# Designing a helical minibinder against an Oceanobacillus chemotaxis protein

An isoleucine flanked by small and polar residues marks the middle of this site, where the starting binder met it with phenylalanine and leucine side chains. The target is a helical methyl-accepting chemotaxis protein from Oceanobacillus, possibly just one domain of it, and the binder had 71 residues and two helices.

Target sequence: MQMKKEHITQITENLSDITANTQEMNGTIEEIASISEESAAGIEETAASSQQASSSMEEIAGSSEQLAKTAEELNDIVQRFKL

Starting binder: SALRKARGIYRLRRPLRPAFNAFIDGASVIARLSGDQRLKRLIARARRQFSTLMSKMLENAQLFEKIAAES

However plausible they seem, all structures and binding effects here were computed, not measured. Each mutant was made from, and compared with, the working design, meaning the best design up to that point. All mutations were in the binder.

## Around target Ile32 and along the flanking helix

F23M + F64A was disfavored by the calculation. Binder Phe23 had rested against target Ile29 and Ile32; methionine kept Ile32 and reached target Met57 but lost Ile29. Position 64 only grazed target Ile11 with either side chain. Two aromatic rings went at once, so neither could be blamed alone.

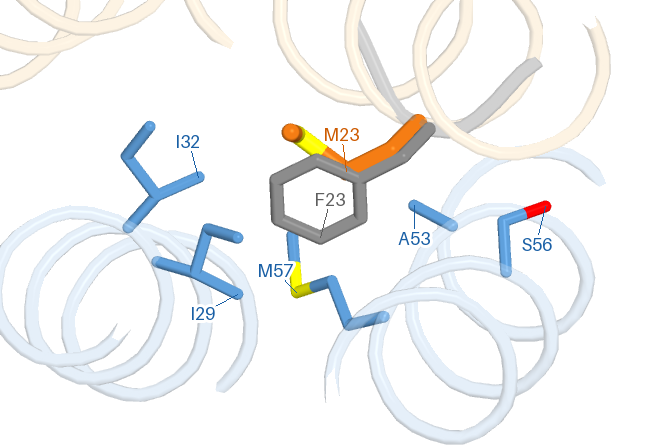
F23M near target Ile29, Ile32 and Met57, with the poses overlaid and, as in every close-up, the old side chain gray, the new one orange and target residues blue. Dashes in these pictures mark polar contacts in a single prediction; the description keeps to bonds found in a majority of the models.

A27N + L39H made no appreciable difference to the calculation and was not kept. Binder Asn27 packed against target Ile32, which alanine had only brushed. His39 retained the leucine's contact with target Ile35 but gave up Ile32. Both new residues hydrogen-bonded to target Ser36, perhaps offsetting the lost hydrophobic packing.

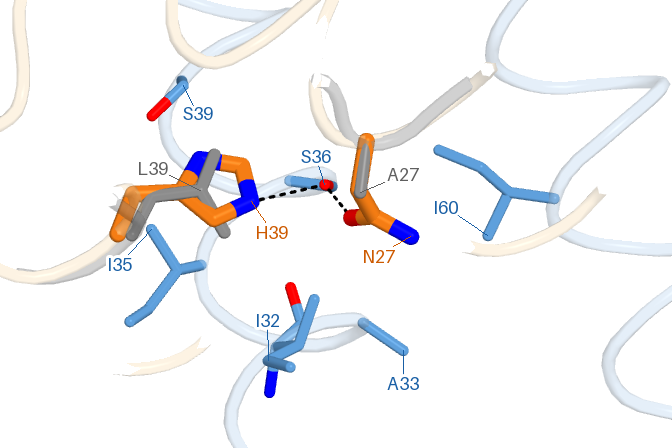
A27N and L39H beside target Ile32, Ile35 and Ser36, with the old binder laid onto the new pose.

The calculation disfavored F23M + F50I. Binder Phe23 had covered target Ile29 and Ile32, and Phe50 had lain on target Met25. The mutant could not be placed reliably, so its contacts were unknown. Both replacements were hydrophobic, suggesting that size or shape mattered in at least one position.

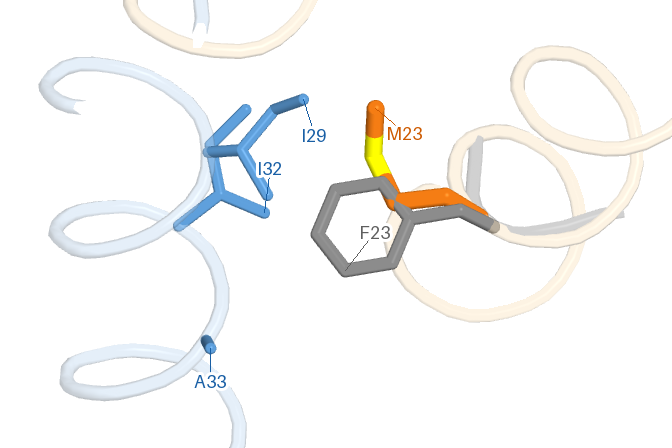
F23M superimposed on the earlier pose, near target Ile29, Ile32 and Ala33.

K5R + Q49K was also disfavored, and its binding mode was uncertain. Binder Lys5 had touched target Leu15, while Gln49 had packed on target Met25 and hydrogen-bonded to Thr28. Arginine preserved the charge at position 5, but lysine, unlike glutamine, cannot accept a side-chain hydrogen bond. That difference may have mattered, though it was not isolated.

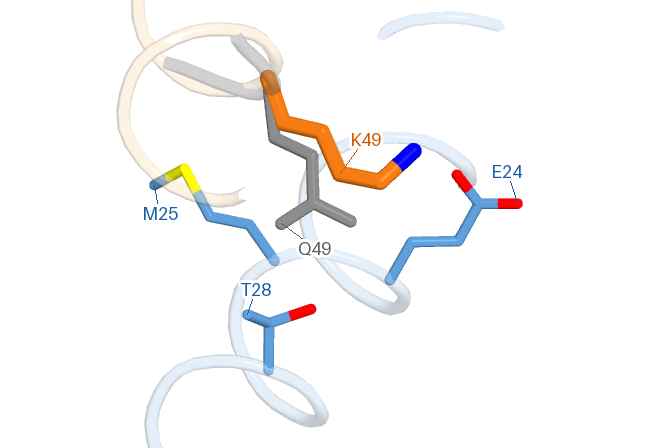
Q49K overlaid on the earlier pose, beside target Glu24, Met25 and Thr28.

L39F + K66Y came out disfavored. Binder Leu39 had sat against target Ile32 and Ile35, and Lys66 against target His7. No dependable complex emerged to show whether either new ring had disrupted those contacts.

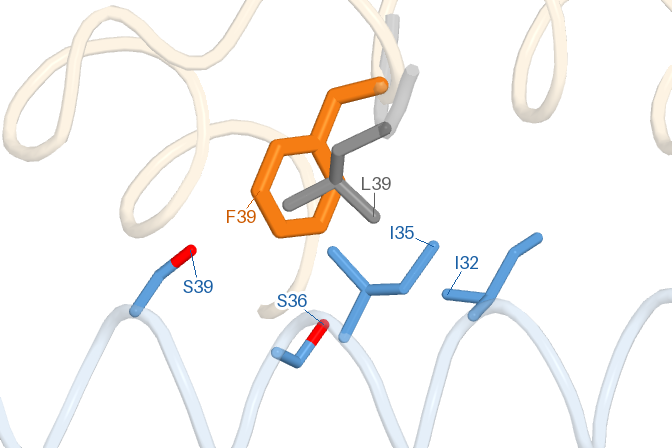
L39F placed on the earlier pose, among target Ile32, Ile35, Ser36 and Ser39.

The calculation likewise disfavored L33I + L39A, leaving its placement unresolved. Binder Leu33 had only skimmed target Ile43, whereas Leu39 had packed on target Ile32 and Ile35. Alanine was probably too short to do the same, although isoleucine's branching near the backbone could also have unsettled the first helix.

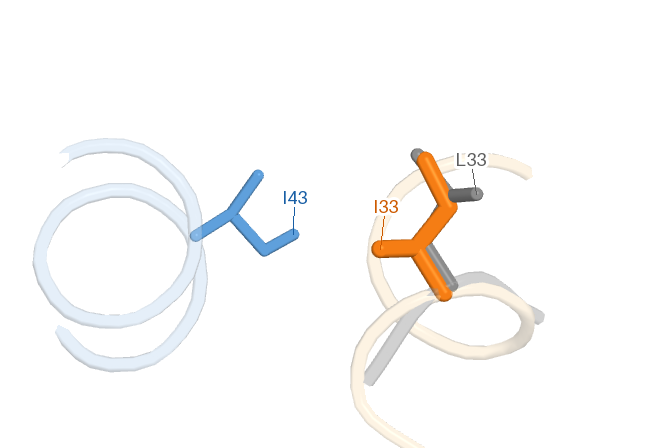
L33I overlaid on the earlier pose, next to target Ile43.

A46Y, a single mutation, was disfavored by the calculation. Binder Ala46 had faced target Met25, Thr28 and Ile32 while scarcely touching them. The tyrosine mutant had no trustworthy docked structure, which suggested that the apparent gap was too shallow for a large side chain.

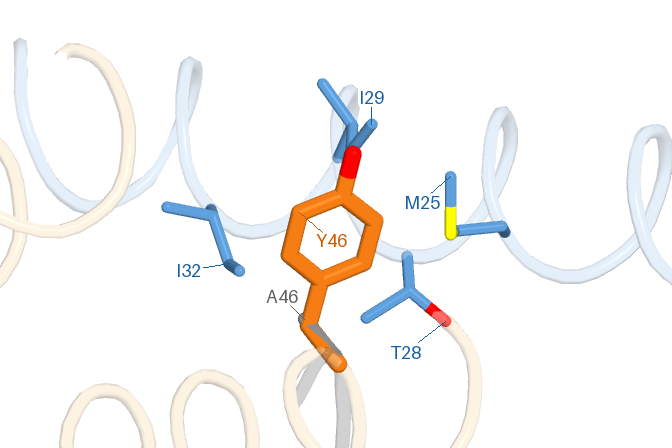
A46Y set onto the earlier pose, facing target Met25, Thr28, Ile29 and Ile32.

A27I + L39F was disfavored too, again without a settled binding mode. Binder Ala27 had lain close to target Ile32 and Ser36, and Leu39 had packed on Ile32 and Ile35. Enlarging both may have crowded this patch. Phe39 had now appeared in two disfavored pairs, but never alone.

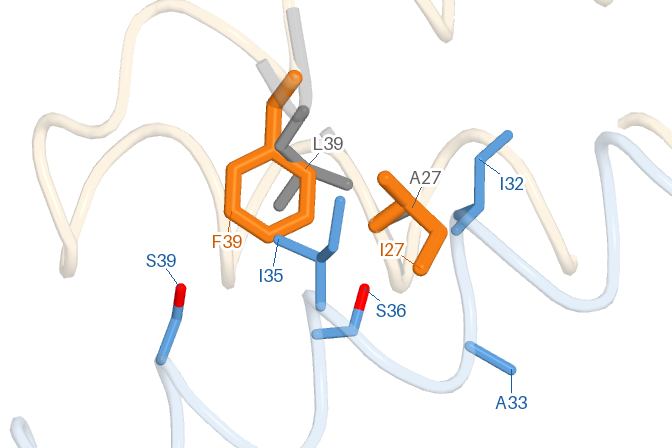
A27I and L39F superimposed on the earlier pose, around target Ile32, Ile35 and Ser36.

## The target's N-terminal end

The calculation was indifferent to I67Y, so isoleucine stayed. Binder Ile67 had packed on target Lys4, His7 and Ile8. Tyrosine instead met target Met3, His7 and Ile11 and hydrogen-bonded to Gln10, while binder Lys66 and Glu70 lost their contacts with His7. The gains and losses appeared to cancel.

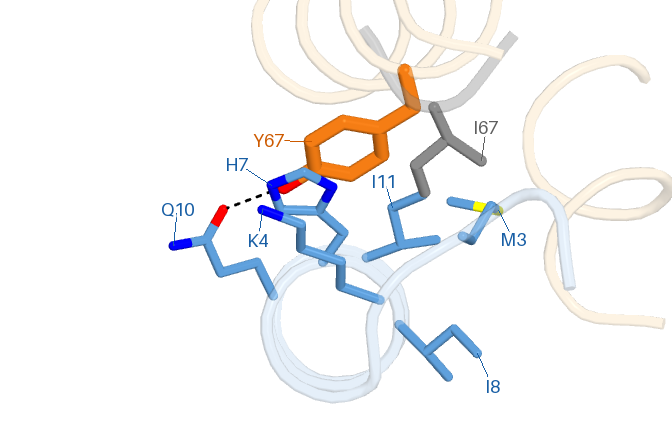
I67Y among target Met3, Lys4, His7, Ile8, Gln10 and Ile11.

## The central patch and its edges

A46Q was disfavored by the calculation. The light contact of binder Ala46 with target Met25, Thr28 and Ile32 gave way to a complex that could not be modelled with confidence. Glutamine is slimmer and more flexible than tyrosine, so the shared outcome pointed to a shortage of room.

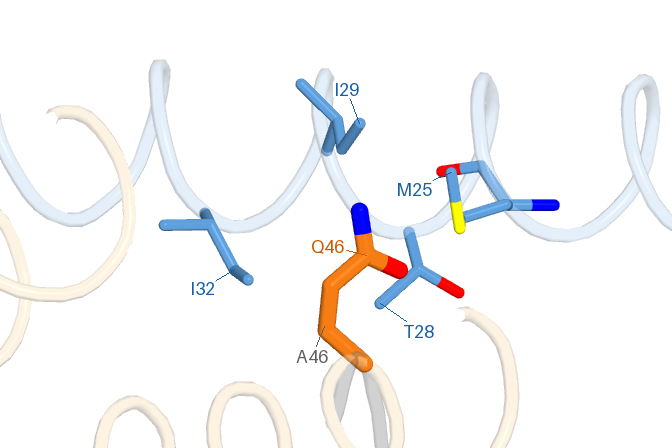
A46Q laid onto the earlier pose, opposite target Met25, Thr28, Ile29 and Ile32.

On its own, F23M was disfavored and yielded no reliable placement. This mutation was therefore sufficient to do harm, though its earlier partners were not thereby cleared. The broad, rigid ring of binder Phe23 probably covered target Ile29 and Ile32 better than a flexible methionine could.

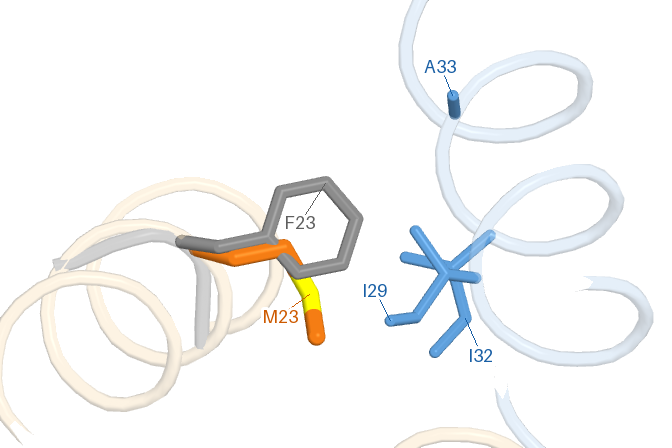
F23M on the earlier pose, alongside target Ile29, Ile32 and Ala33.

K5N + D36N was neither favored nor disfavored and was set aside. Binder Lys5 had touched target Leu15, whereas asparagine found no stable partner. Loop position 36 remained at the fringe of target Ile35 and Ser39. Elsewhere, binder Arg38 gained a salt bridge to target Glu31, and Ile67 lost target Lys4. Neither removed charge seemed essential.

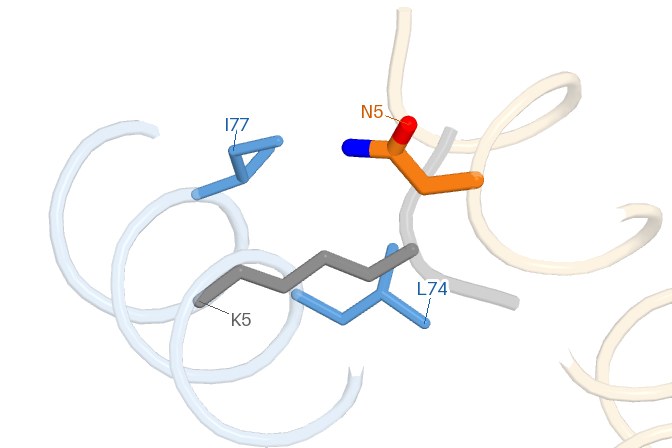
K5N with target Leu74 and Ile77, the old binder overlaid on the new pose.

A27S + R45H left the calculation essentially unmoved and was not adopted. Binder Ser27, like alanine, made only glancing contact with target Ile32 and Ser36. His45 loosened the packing that arginine had made on target Thr28, which apparently contributed little.

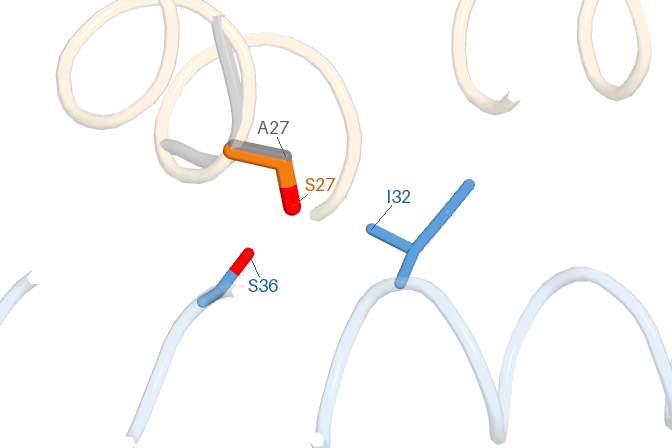
A27S beside target Ile32 and Ser36.

The calculation disfavored L42D and could not position the mutant convincingly. Binder Leu42 had packed against target Glu31 and Ile32. Aspartate would remove a hydrophobic partner from the isoleucine and bring a negative charge near the glutamate, and either effect could explain the result.

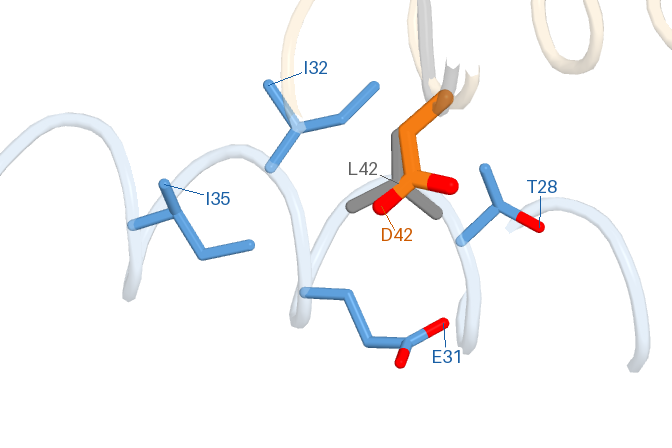
L42D overlaid on the earlier pose, near target Thr28, Glu31, Ile32 and Ile35.

## The Ile11 to Ile18 stretch and the surrounding rim

N60V was favored by the calculation and was carried into the working design. Binder Asn60 had packed on target Ile11; valine lay against target Asn14 and Leu15. A compact nonpolar group probably suited this leucine- and isoleucine-lined stretch better than an amide, which is costly to bury without a hydrogen-bond partner. The first helix also gained contacts: binder Lys5 with target Phe81, Leu12 with target Thr70, and Ile30 with target Ala53. The benefit may thus have extended beyond the mutated position.

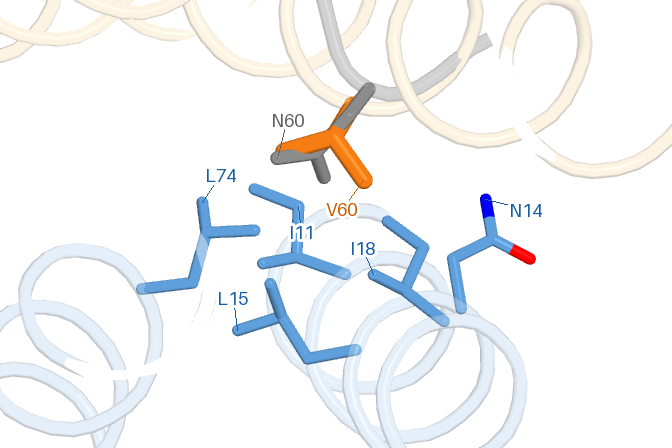
N60V among target Ile11, Asn14, Leu15 and Ile18, with the old binder laid onto the new pose.

R45D + E70L was a tie in the calculation, and neither mutation was retained. In the updated working design, binder Arg45 had formed a salt bridge with target Glu31; aspartate merely brushed target Thr28. Leu70 kept the glutamate's packing on target Lys4 but lost Met3 and the hydrogen bond to His7. Binder Gln49 picked up target Glu24. The lost polar links were probably exposed to water and worth little.

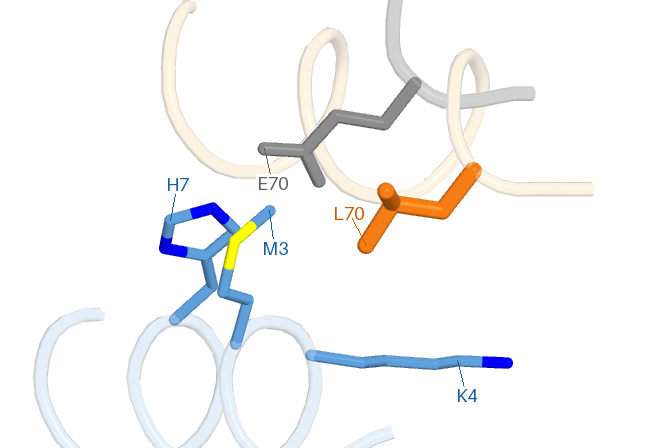
E70L beside target Met3, Lys4 and His7.

The calculation favored A22R + F64Y, and both mutations joined N60V in the working design. Binder Ala22 had already touched target Glu59, and arginine added a salt bridge to it. Tyr64 packed on target Ile11 and Phe81, just as phenylalanine had in the working design. Binder Ile9 gained target Phe81, Phe23 gained target Ser64, and Ile30 gained target Ala40, while Leu12 lost target Thr70. The salt bridge offered the readiest explanation, but neither mutation was tested separately.

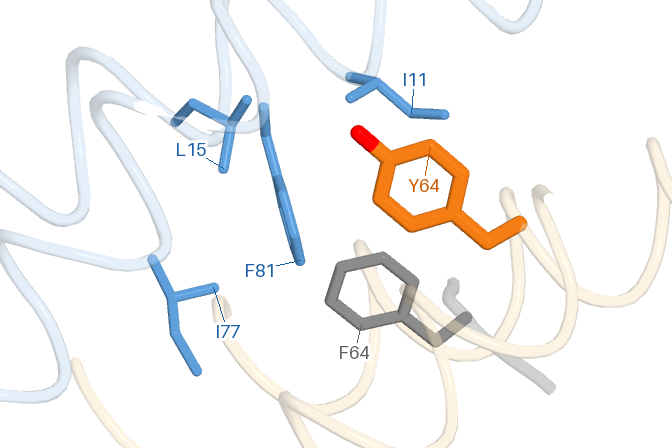
F64Y among target Ile11, Leu15, Ile77 and Phe81.

## The whole interface

The best design carried A22R + N60V + F64Y. It was strongly favored over the starting binder, and its predicted interface was confident.

Final binder: SALRKARGIYRLRRPLRPAFNRFIDGASVIARLSGDQRLKRLIARARRQFSTLMSKMLEVAQLYEKIAAES

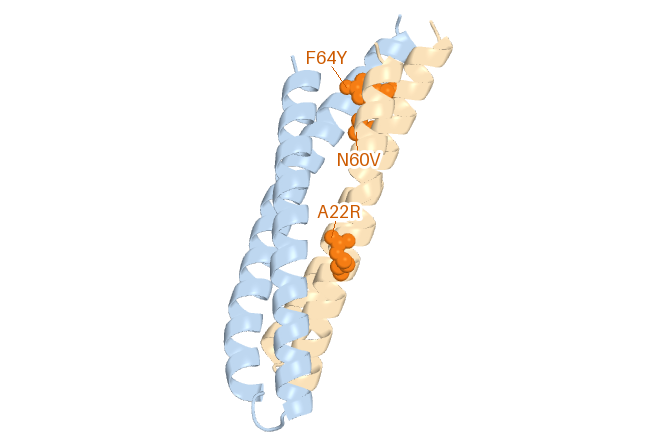
The final complex, with the target pale blue, the binder pale orange and side chains that differ from the start shown as orange spheres.

The predictions favored continuous hydrophobic packing along the target's helices. At its center, binder Phe23 lay against target Ile29, Ile32, Ile60 and Leu67, with Leu39 and Leu42 also covering Ile32. Binder Phe50 and Leu53 met target Met25, and Ile30 reached from target Ser36 across to target Met57. Single mutants supported an aromatic ring at binder position 23, a small residue at 46, leucine over aspartate at 42, and valine over asparagine at 60, facing target Leu15 and Ile18.

Arginine at binder position 22, opposite target Glu59, and tyrosine at 64, against target Ile11 and Phe81, were favored as a pair. Binder positions 45, 67 and 70 tolerated change without predicted gain. The predictions argued against methionine at 23, bulk at 46 and an acid at 42, and, less certainly, against phenylalanine or alanine at 39.